# Side-chain changes in a minibinder against a secreted protein of Puccinia striiformis

The target was a secreted protein from Puccinia striiformis, or possibly one domain of it: MNFSSFSMMLILGLIHCGATYARFPCNNPAYPGPHQATCSRPMKPSDFDPDFPPKKRERWMKSMSIVAPAKPSGGHLTCEHVSIDGHPSEKDKCCKFPKPLEAGNHDNYFNSILATLCYNA

The starting design was an 80-residue minibinder: GILTIRMPASGKIYEFSVDVDDIVGAKNEKEFIKKVLEKFIKKILQFLPKVASKENADPEVLEAAVEVLRILESALLDLD

Computed backbone of the complex, before any changes:
Amino acid sequence: MNFSSFSMMLILGLIHCGATYARFPCNNPAYPGPHQATCSRPMKPSDFDPDFPPKKRERWMKSMSIVAPAKPSGGHLTCEHVSIDGHPSEKDKCCKFPKPLEAGNHDNYFNSILATLCYNA
Amino acid sequence: GILTIRMPASGKIYEFSVDVDDIVGAKNEKEFIKKVLEKFIKKILQFLPKVASKENADPEVLEAAVEVLRILESALLDLD
Repeated sequence: MNFSSFSMMLILGLIHCGATYARFPCNNPAYPGPHQATCSRPMKPSDFDPDFPPKKRERWMKSMSIVAPAKPSGGHLTCEHVSIDGHPSEKDKCCKFPKPLEAGNHDNYFNSILATLCYNA
Repeated sequence: GILTIRMPASGKIYEFSVDVDDIVGAKNEKEFIKKVLEKFIKKILQFLPKVASKENADPEVLEAAVEVLRILESALLDLD
């Protein structure tokens, strides 16, 4: 392998290995108006008090998600490395909540409500 | 059945009506109530994006509808 071919392979490898982050803002023209860049994950057993009834917990856990604002990074917002009450974020959403989520806070929503207020980023 | 939502500041009233005579296959009162809740939830879920899709969406209406949905969804889960 000559030096030129090796350099070309390294450049192509670097291009293919480059990190691509989801870019917020939420500006999809199919969904007019301001939407908040939002991170979400399903609710987990640790999100409930220890004395919460187990059968009720299973039903509620399947029906709900926990949400938090996306964090600033490099001139845009991201959910990469966002932890929501001790667990990593799993989905990137653009949401029109009645009140914007405040930084450092999180909230829980029924999945049915999120589906009407949010679109996938 | 009729569910009424009154806005605390503006006083505007939003009314949601469901036809309970169409409910079939309910084996008992608990199951009948679940189907009524499901009908109201569906109506308000259809209303919610119409409010939210407006550029100048009224935050009072949006907040009230979301809160009523939280109450109805919680009641539905508690019936199980």

The site combined helical target residues (Lys56, Arg59, Trp60, Ser112, Ile113, Thr116 and Leu117), strand residues Asp107 to Phe110, and a loop carrying Lys96 and Pro98. The binder met it with two helices and the loop between them.

All structures and binding effects described here were predicted computationally, and none was measured experimentally. Each variant was compared with the baseline, the best design up to that point.

## Aspartate in place of Glu55

Glu55, in the binder's connecting loop, only grazed the target's Gly33 and Pro34. Shortening it to aspartate was predicted to leave binding essentially unchanged. Asp55 found no lasting contact, suggesting that the original ones contributed little, and the starting design remained the baseline.

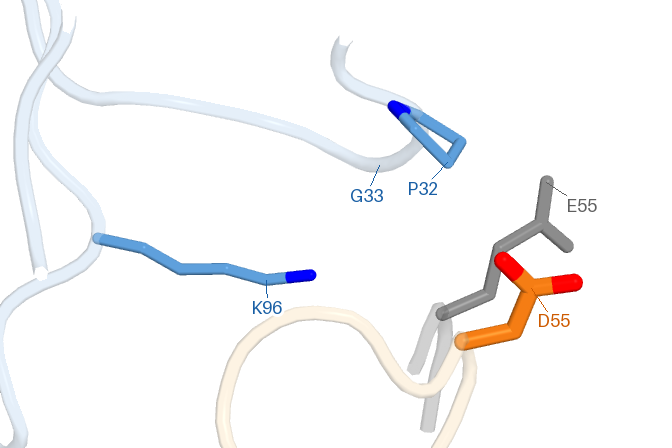
Aspartate (orange) in place of Glu55 (gray), with target residues Pro32, Gly33 and Lys96 in blue. Throughout, dashed lines are the polar contacts of just the one model drawn; some don't hold up in repeat predictions, and the text doesn't count them.

## Proline in place of Lys42

Lys42 lay in the binder's first helix without steadily touching the target. Proline had no appreciable effect on predicted binding and was not retained. It made no lasting contact either, and its usual tendency to disrupt helices brought no evident penalty.

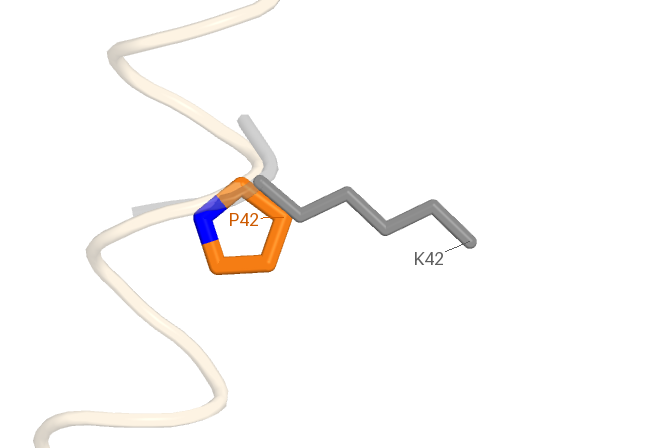
Proline in place of Lys42, with no target residue near enough to draw.

## Methionine in place of Glu73

Glu73, on the binder's second helix, rested against the target's Phe110 and hydrogen-bonded to Ser112. Methionine was predicted to impair binding severely, so glutamate stayed. The variant could not be placed confidently on the target. Losing the carboxylate that paired with the serine hydroxyl was a plausible cause.

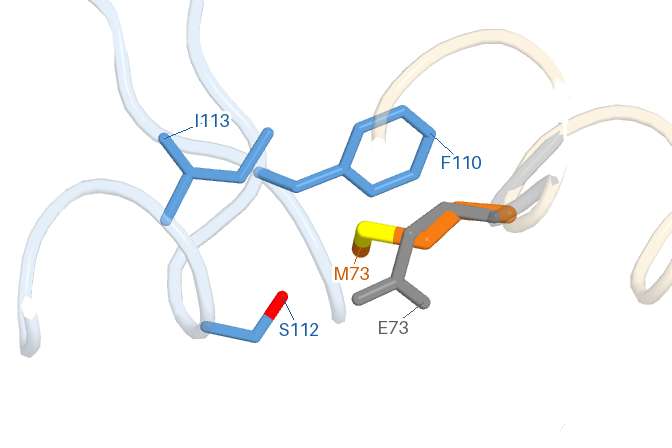
Methionine in place of Glu73, overlaid on the earlier design's pose, with target residues Phe110, Ser112 and Ile113.

## Valine in place of Leu62

Leu62, in the binder's second helix, packed against Pro98 of the target loop. The smaller valine was predicted to improve binding, and this variant became the baseline. Val62 still touched Pro98, while the binder's Pro59 gained contact with that proline and Val66 lost it. The benefit may have come from a subtle reseating against the loop.

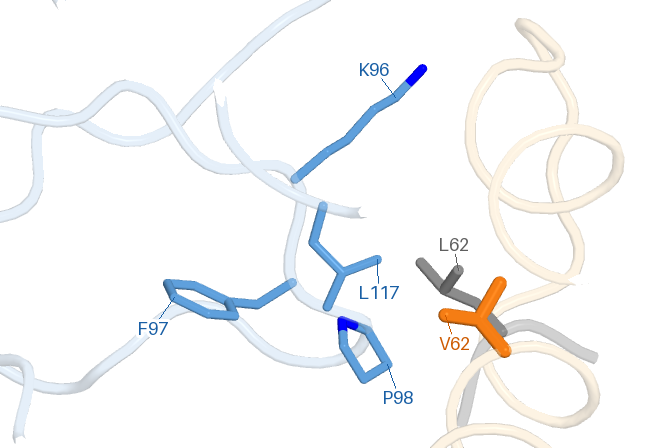
Valine in place of Leu62, with target residues Lys96, Phe97, Pro98 and Leu117.

## Threonine in place of Leu77

Late in the binder's second helix, Leu77 lay against the target's Trp60 and Phe110 and made a backbone hydrogen bond to Arg59. Threonine was predicted to impair binding greatly and was discarded. It kept the bond and touched Arg59 and Trp60 but missed Phe110, while the binder's Ser74 lost contact with Trp60. A short, polar side chain probably covered this aromatic patch poorly.

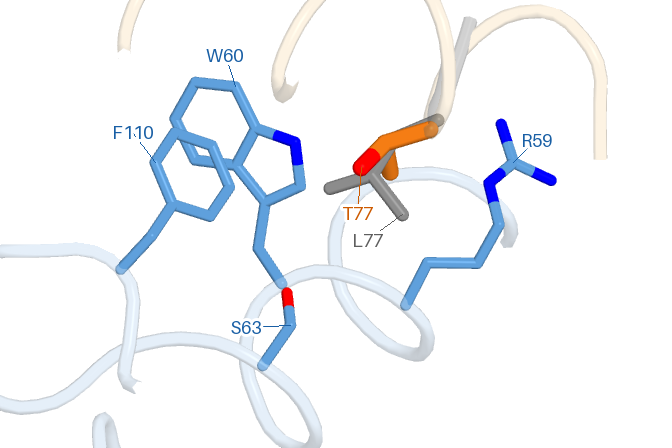
Threonine in place of Leu77, with target residues Arg59, Trp60, Ser63 and Phe110.

## Isoleucine in place of Val66

In the baseline's second helix, Val66 contacted the target's Ile113. With isoleucine, predicted binding was about the same, and valine stayed. The longer side chain additionally reached the target's Pro98, Tyr109 and Leu117, so broader contact did not by itself make a better design.

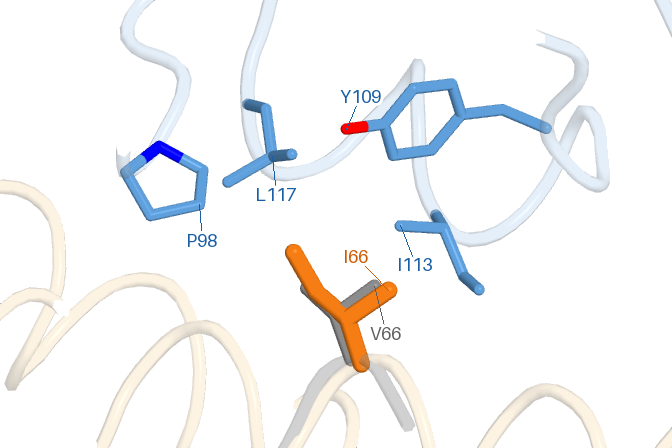
Isoleucine in place of Val66, with target residues Pro98, Tyr109, Ile113 and Leu117.

## Tryptophan in place of Leu48

Leu48, on the binder's first helix, sat against the target's Thr116 and Leu117. Tryptophan was predicted to impair binding sharply and was rejected. Trp48 held no steady contact with the target. Elsewhere, the binder's Ala52 lost its backbone hydrogen bond to Lys96 and Pro59 left Pro98, while its Glu55 and Val66 met the target's Gly33 and Leu117, respectively. The bulky ring apparently did not fit and shifted the interface.

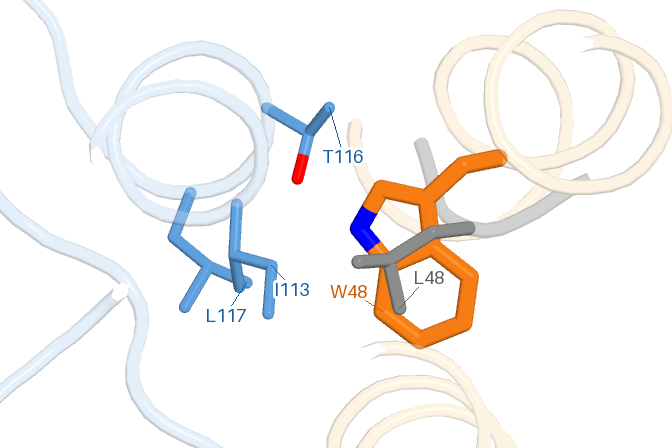
Tryptophan in place of Leu48, with target residues Ile113, Thr116 and Leu117.

## Alanine in place of Leu48

The same binder leucine, which covered the target's Thr116 and Leu117, was trimmed to alanine. This change was predicted to impair binding, though less than tryptophan, and the baseline stood. Ala48 made no stable contact, presumably because a methyl group could not span the gap. Together, these variants pointed to a preference for intermediate size.

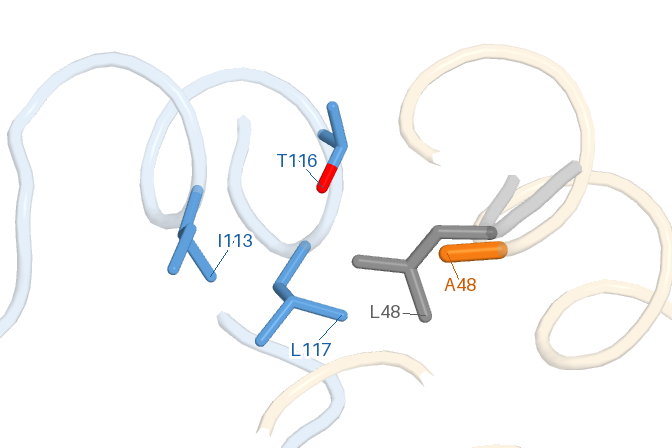
Alanine in place of Leu48, with target residues Ile113, Thr116 and Leu117.

## Glutamine in place of Asp78

Asp78, in the binder's second helix, formed a salt bridge with the target's Lys56. Glutamine was predicted to impair binding and was not kept. The neutral amide merely brushed the target's Trp60, and the missing charge pair was the likely cost.

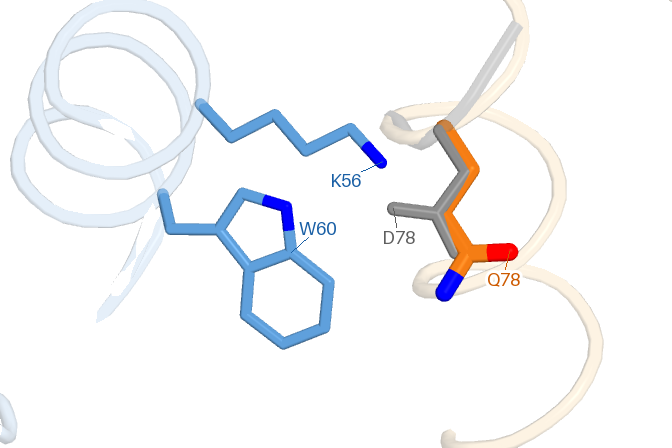
Glutamine in place of Asp78, with target residues Lys56 and Trp60.

## Arginine in place of Leu69

Midway along the binder's second helix, Leu69 met the target's Ile113. Introducing arginine was predicted to impair binding severely, leaving the baseline as it was. No reliable bound arrangement emerged, so new contacts could not be assigned. A charged group was probably ill suited to this hydrophobic surface, where it would have to shed water.

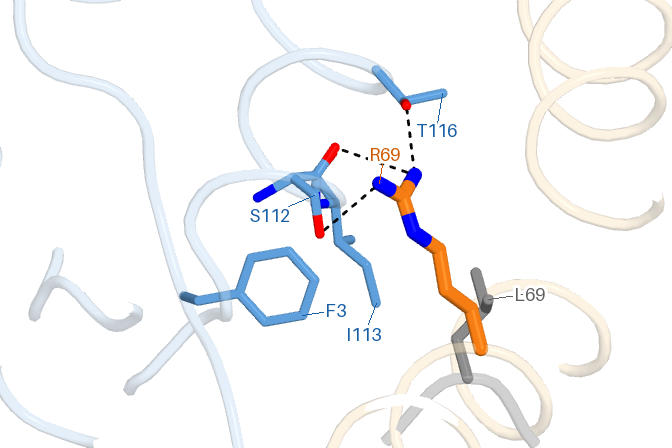
Arginine in place of Leu69, with target residues Phe3, Ser112, Ile113 and Thr116.

## Methionine in place of Val62

The binder's Val62, adopted earlier, contacted the target's Pro98. Methionine was predicted to improve binding further and entered the baseline. It packed against both Lys96 and Pro98, although the binder's Pro59 no longer touched Pro98. Its flexible, unbranched chain may have followed the target loop better than either valine or leucine.

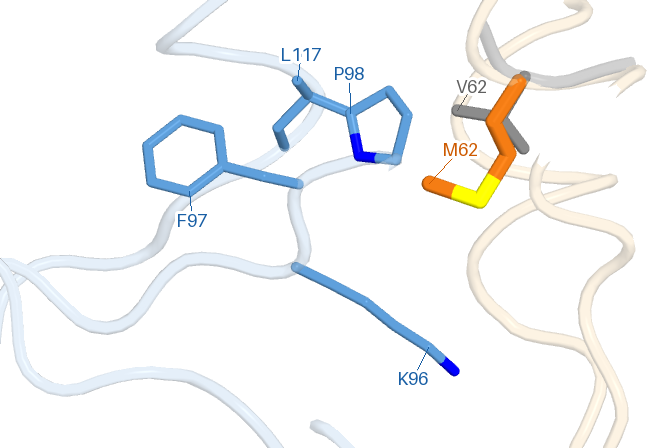
Methionine in place of Val62, with target residues Lys96, Phe97, Pro98 and Leu117.

## Lysine in place of Val24

Val24 occupied a binder loop and had no persistent target contact. Lysine was predicted neither to improve nor to impair binding appreciably, and it was not carried forward. It also stayed clear of the target, which probably explained why the added charge mattered so little.

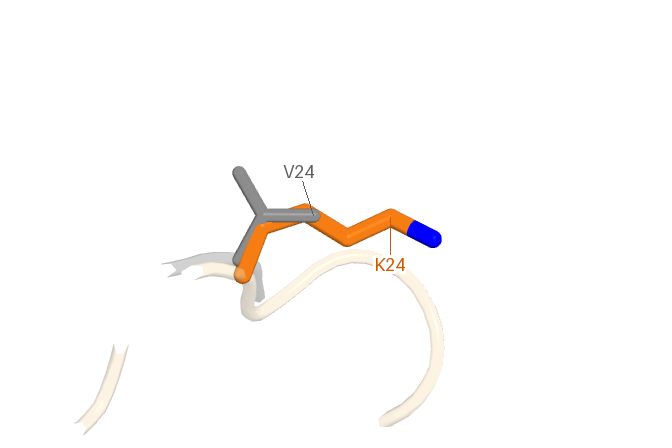
Lysine in place of Val24, with no target residue within drawing range.

## Threonine in place of Leu77, alongside Met62

With Met62 in the baseline, the binder's Leu77 still touched the target's Trp60 and Phe110 and bonded through its backbone to Arg59. Threonine was again predicted to impair binding greatly, and leucine remained. As before, the Phe110 contact disappeared, as did that between the binder's Ser74 and Trp60. The gain at the other end of the helix evidently could not compensate.

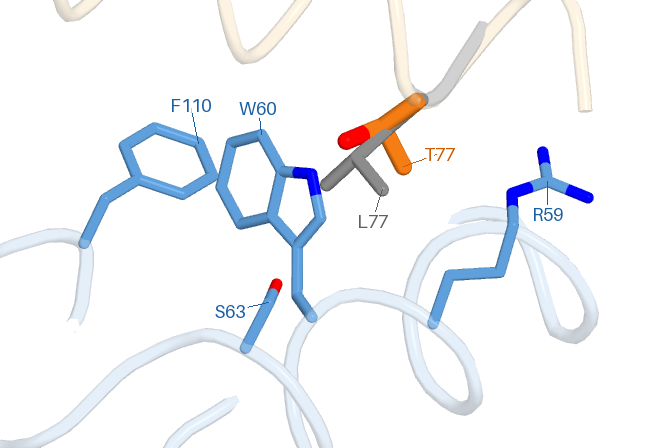
Threonine in place of Leu77, beside target residues Arg59, Trp60, Ser63 and Phe110.

## Valine in place of Pro49

Pro49, in the binder's first helix, rested on the target's Thr116. Valine was predicted to improve binding, giving a new baseline. Val49 kept the same partner, while nearby contact with Thr116 shifted from the binder's Leu45 to Leu48. Removing proline's backbone constraint may have let the helix settle more favorably, though the contacts alone did not explain the gain.

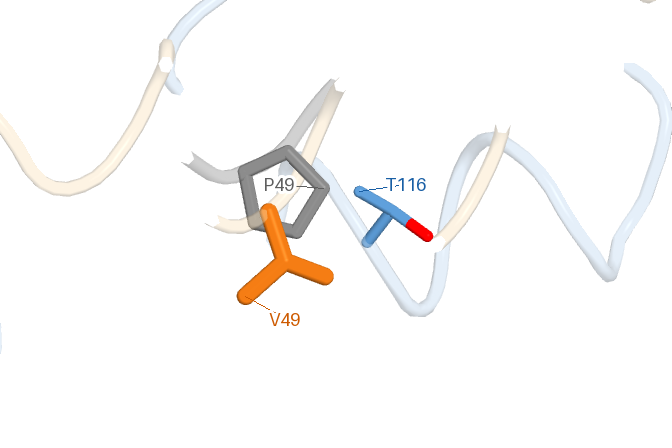
Valine in place of Pro49, with target residue Thr116.

## Tryptophan in place of Leu77

The binder's Leu77, still against the target's Trp60 and Phe110 and hydrogen-bonded to Arg59, was enlarged to tryptophan. The change was predicted to impair binding severely and was dropped. Trp77 touched Arg59, Trp60, Ser63 and Phe110, but its backbone hydrogen bond moved from Arg59 to Trp60. Accommodating the ring may have displaced the end of the helix.

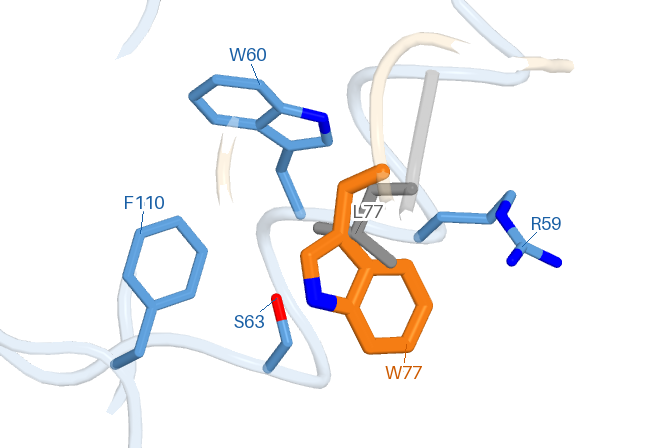
Tryptophan in place of Leu77, with target residues Arg59, Trp60, Ser63 and Phe110.

## Tyrosine in place of Ala57

Ala57, in the binder's connecting loop, made only glancing contact with the target's Lys96. Tyrosine was predicted to impair binding by a wide margin, so alanine was retained. Tyr57 packed against Lys96, and the contacts offered no clear explanation. Strain in the loop from the larger side chain was one possibility.

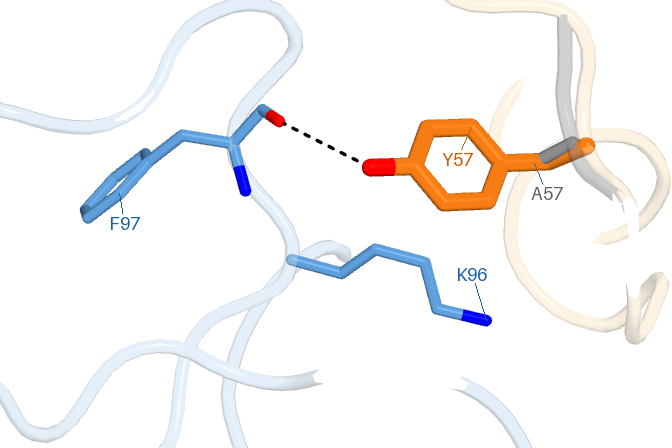
Tyrosine in place of Ala57, with target residues Lys96 and Phe97.

## Phenylalanine in place of Leu77

Phenylalanine replaced the binder's Leu77 where it met the target's Arg59, Trp60 and Phe110. It was predicted to impair binding greatly, and the baseline held. Phe77 preserved the backbone bond to Arg59 and packed against Arg59, Trp60, Ser63 and Phe110, so lost contacts did not account for the result. Considered with threonine and tryptophan, it suggested that leucine's particular size and shape mattered.

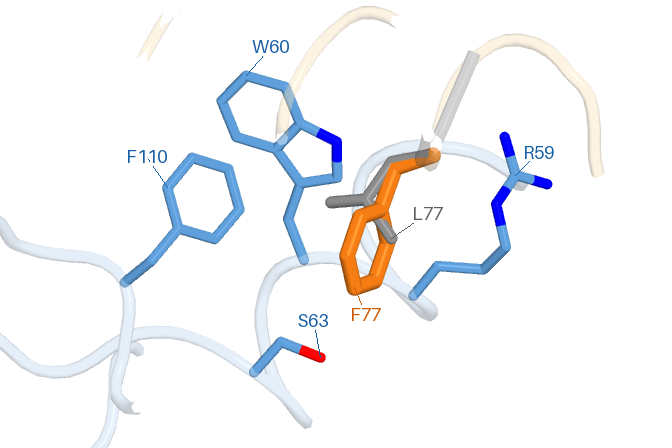
Phenylalanine in place of Leu77, with target residues Arg59, Trp60, Ser63 and Phe110.

## Leucine in place of Ile2

Ile2, in the binder's first strand, had no steady partner on the target. Leucine left predicted binding much the same and was not adopted. It likewise lay outside the interface, where an exchange between similar hydrophobic residues would be expected to matter little.

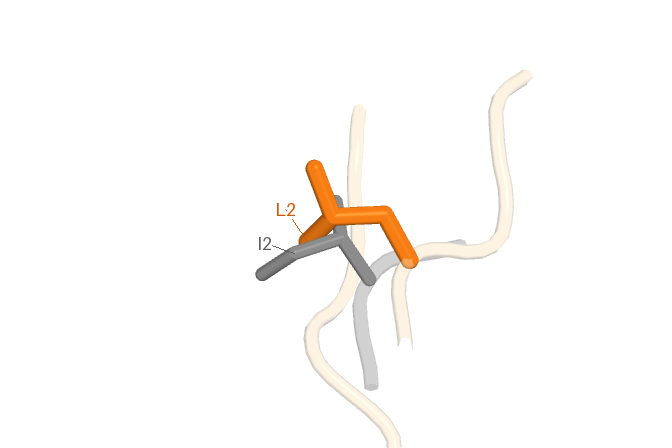
Leucine in place of Ile2, with no target residue close enough to show.

## The best design and what the predictions favored

The best design carried valine in place of Pro49 and methionine in place of Leu62, the latter reached by way of valine. Together, these changes were predicted to improve binding greatly over the start, and the interface was modelled with confidence.

Its sequence was: GILTIRMPASGKIYEFSVDVDDIVGAKNEKEFIKKVLEKFIKKILQFLVKVASKENADPEVMEAAVEVLRILESALLDLD

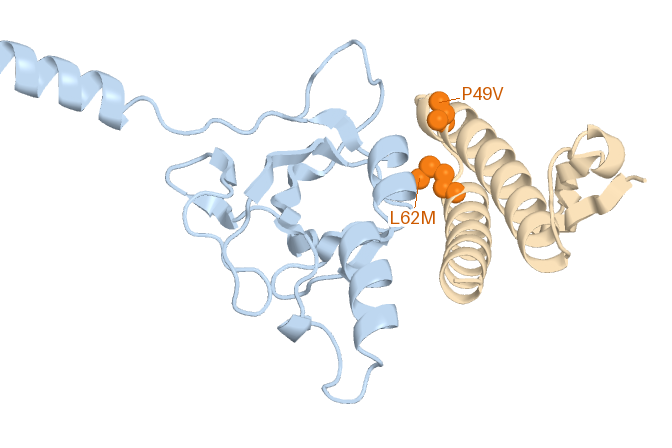
The final complex, with the target in pale blue, the binder in pale orange and the changed side chains, Val49 and Met62, as orange spheres.

The predictions favored medium-sized, nonaromatic hydrophobic side chains along the binder's helices. Leu48 covered the target's Thr116 and Leu117, Leu69 met Ile113, and Leu77 fitted against Trp60 and Phe110. Methionine was the best residue tried at binder position 62, facing the target's Lys96 and Pro98. Valine was preferred to proline at position 49, and position 66 accepted valine or isoleucine.

Around this packing, the predictions favored acidic residues at binder positions 73 and 78, paired with the target's Ser112 and Lys56, respectively. The binder also retained a salt bridge from Arg70 to the target's Asp107 and backbone hydrogen bonds from Ala52 and Lys54 to the target's Lys96, although no variant changed those positions.

The changes to avoid, according to the predictions, were aromatic bulk at binder positions 48, 57 and 77, shorter side chains at 48 and 77, arginine at 69, and loss of either acidic partner. Changes with little or no target contact made little difference, and within the interface, fit appeared to matter more than the number of residues touched.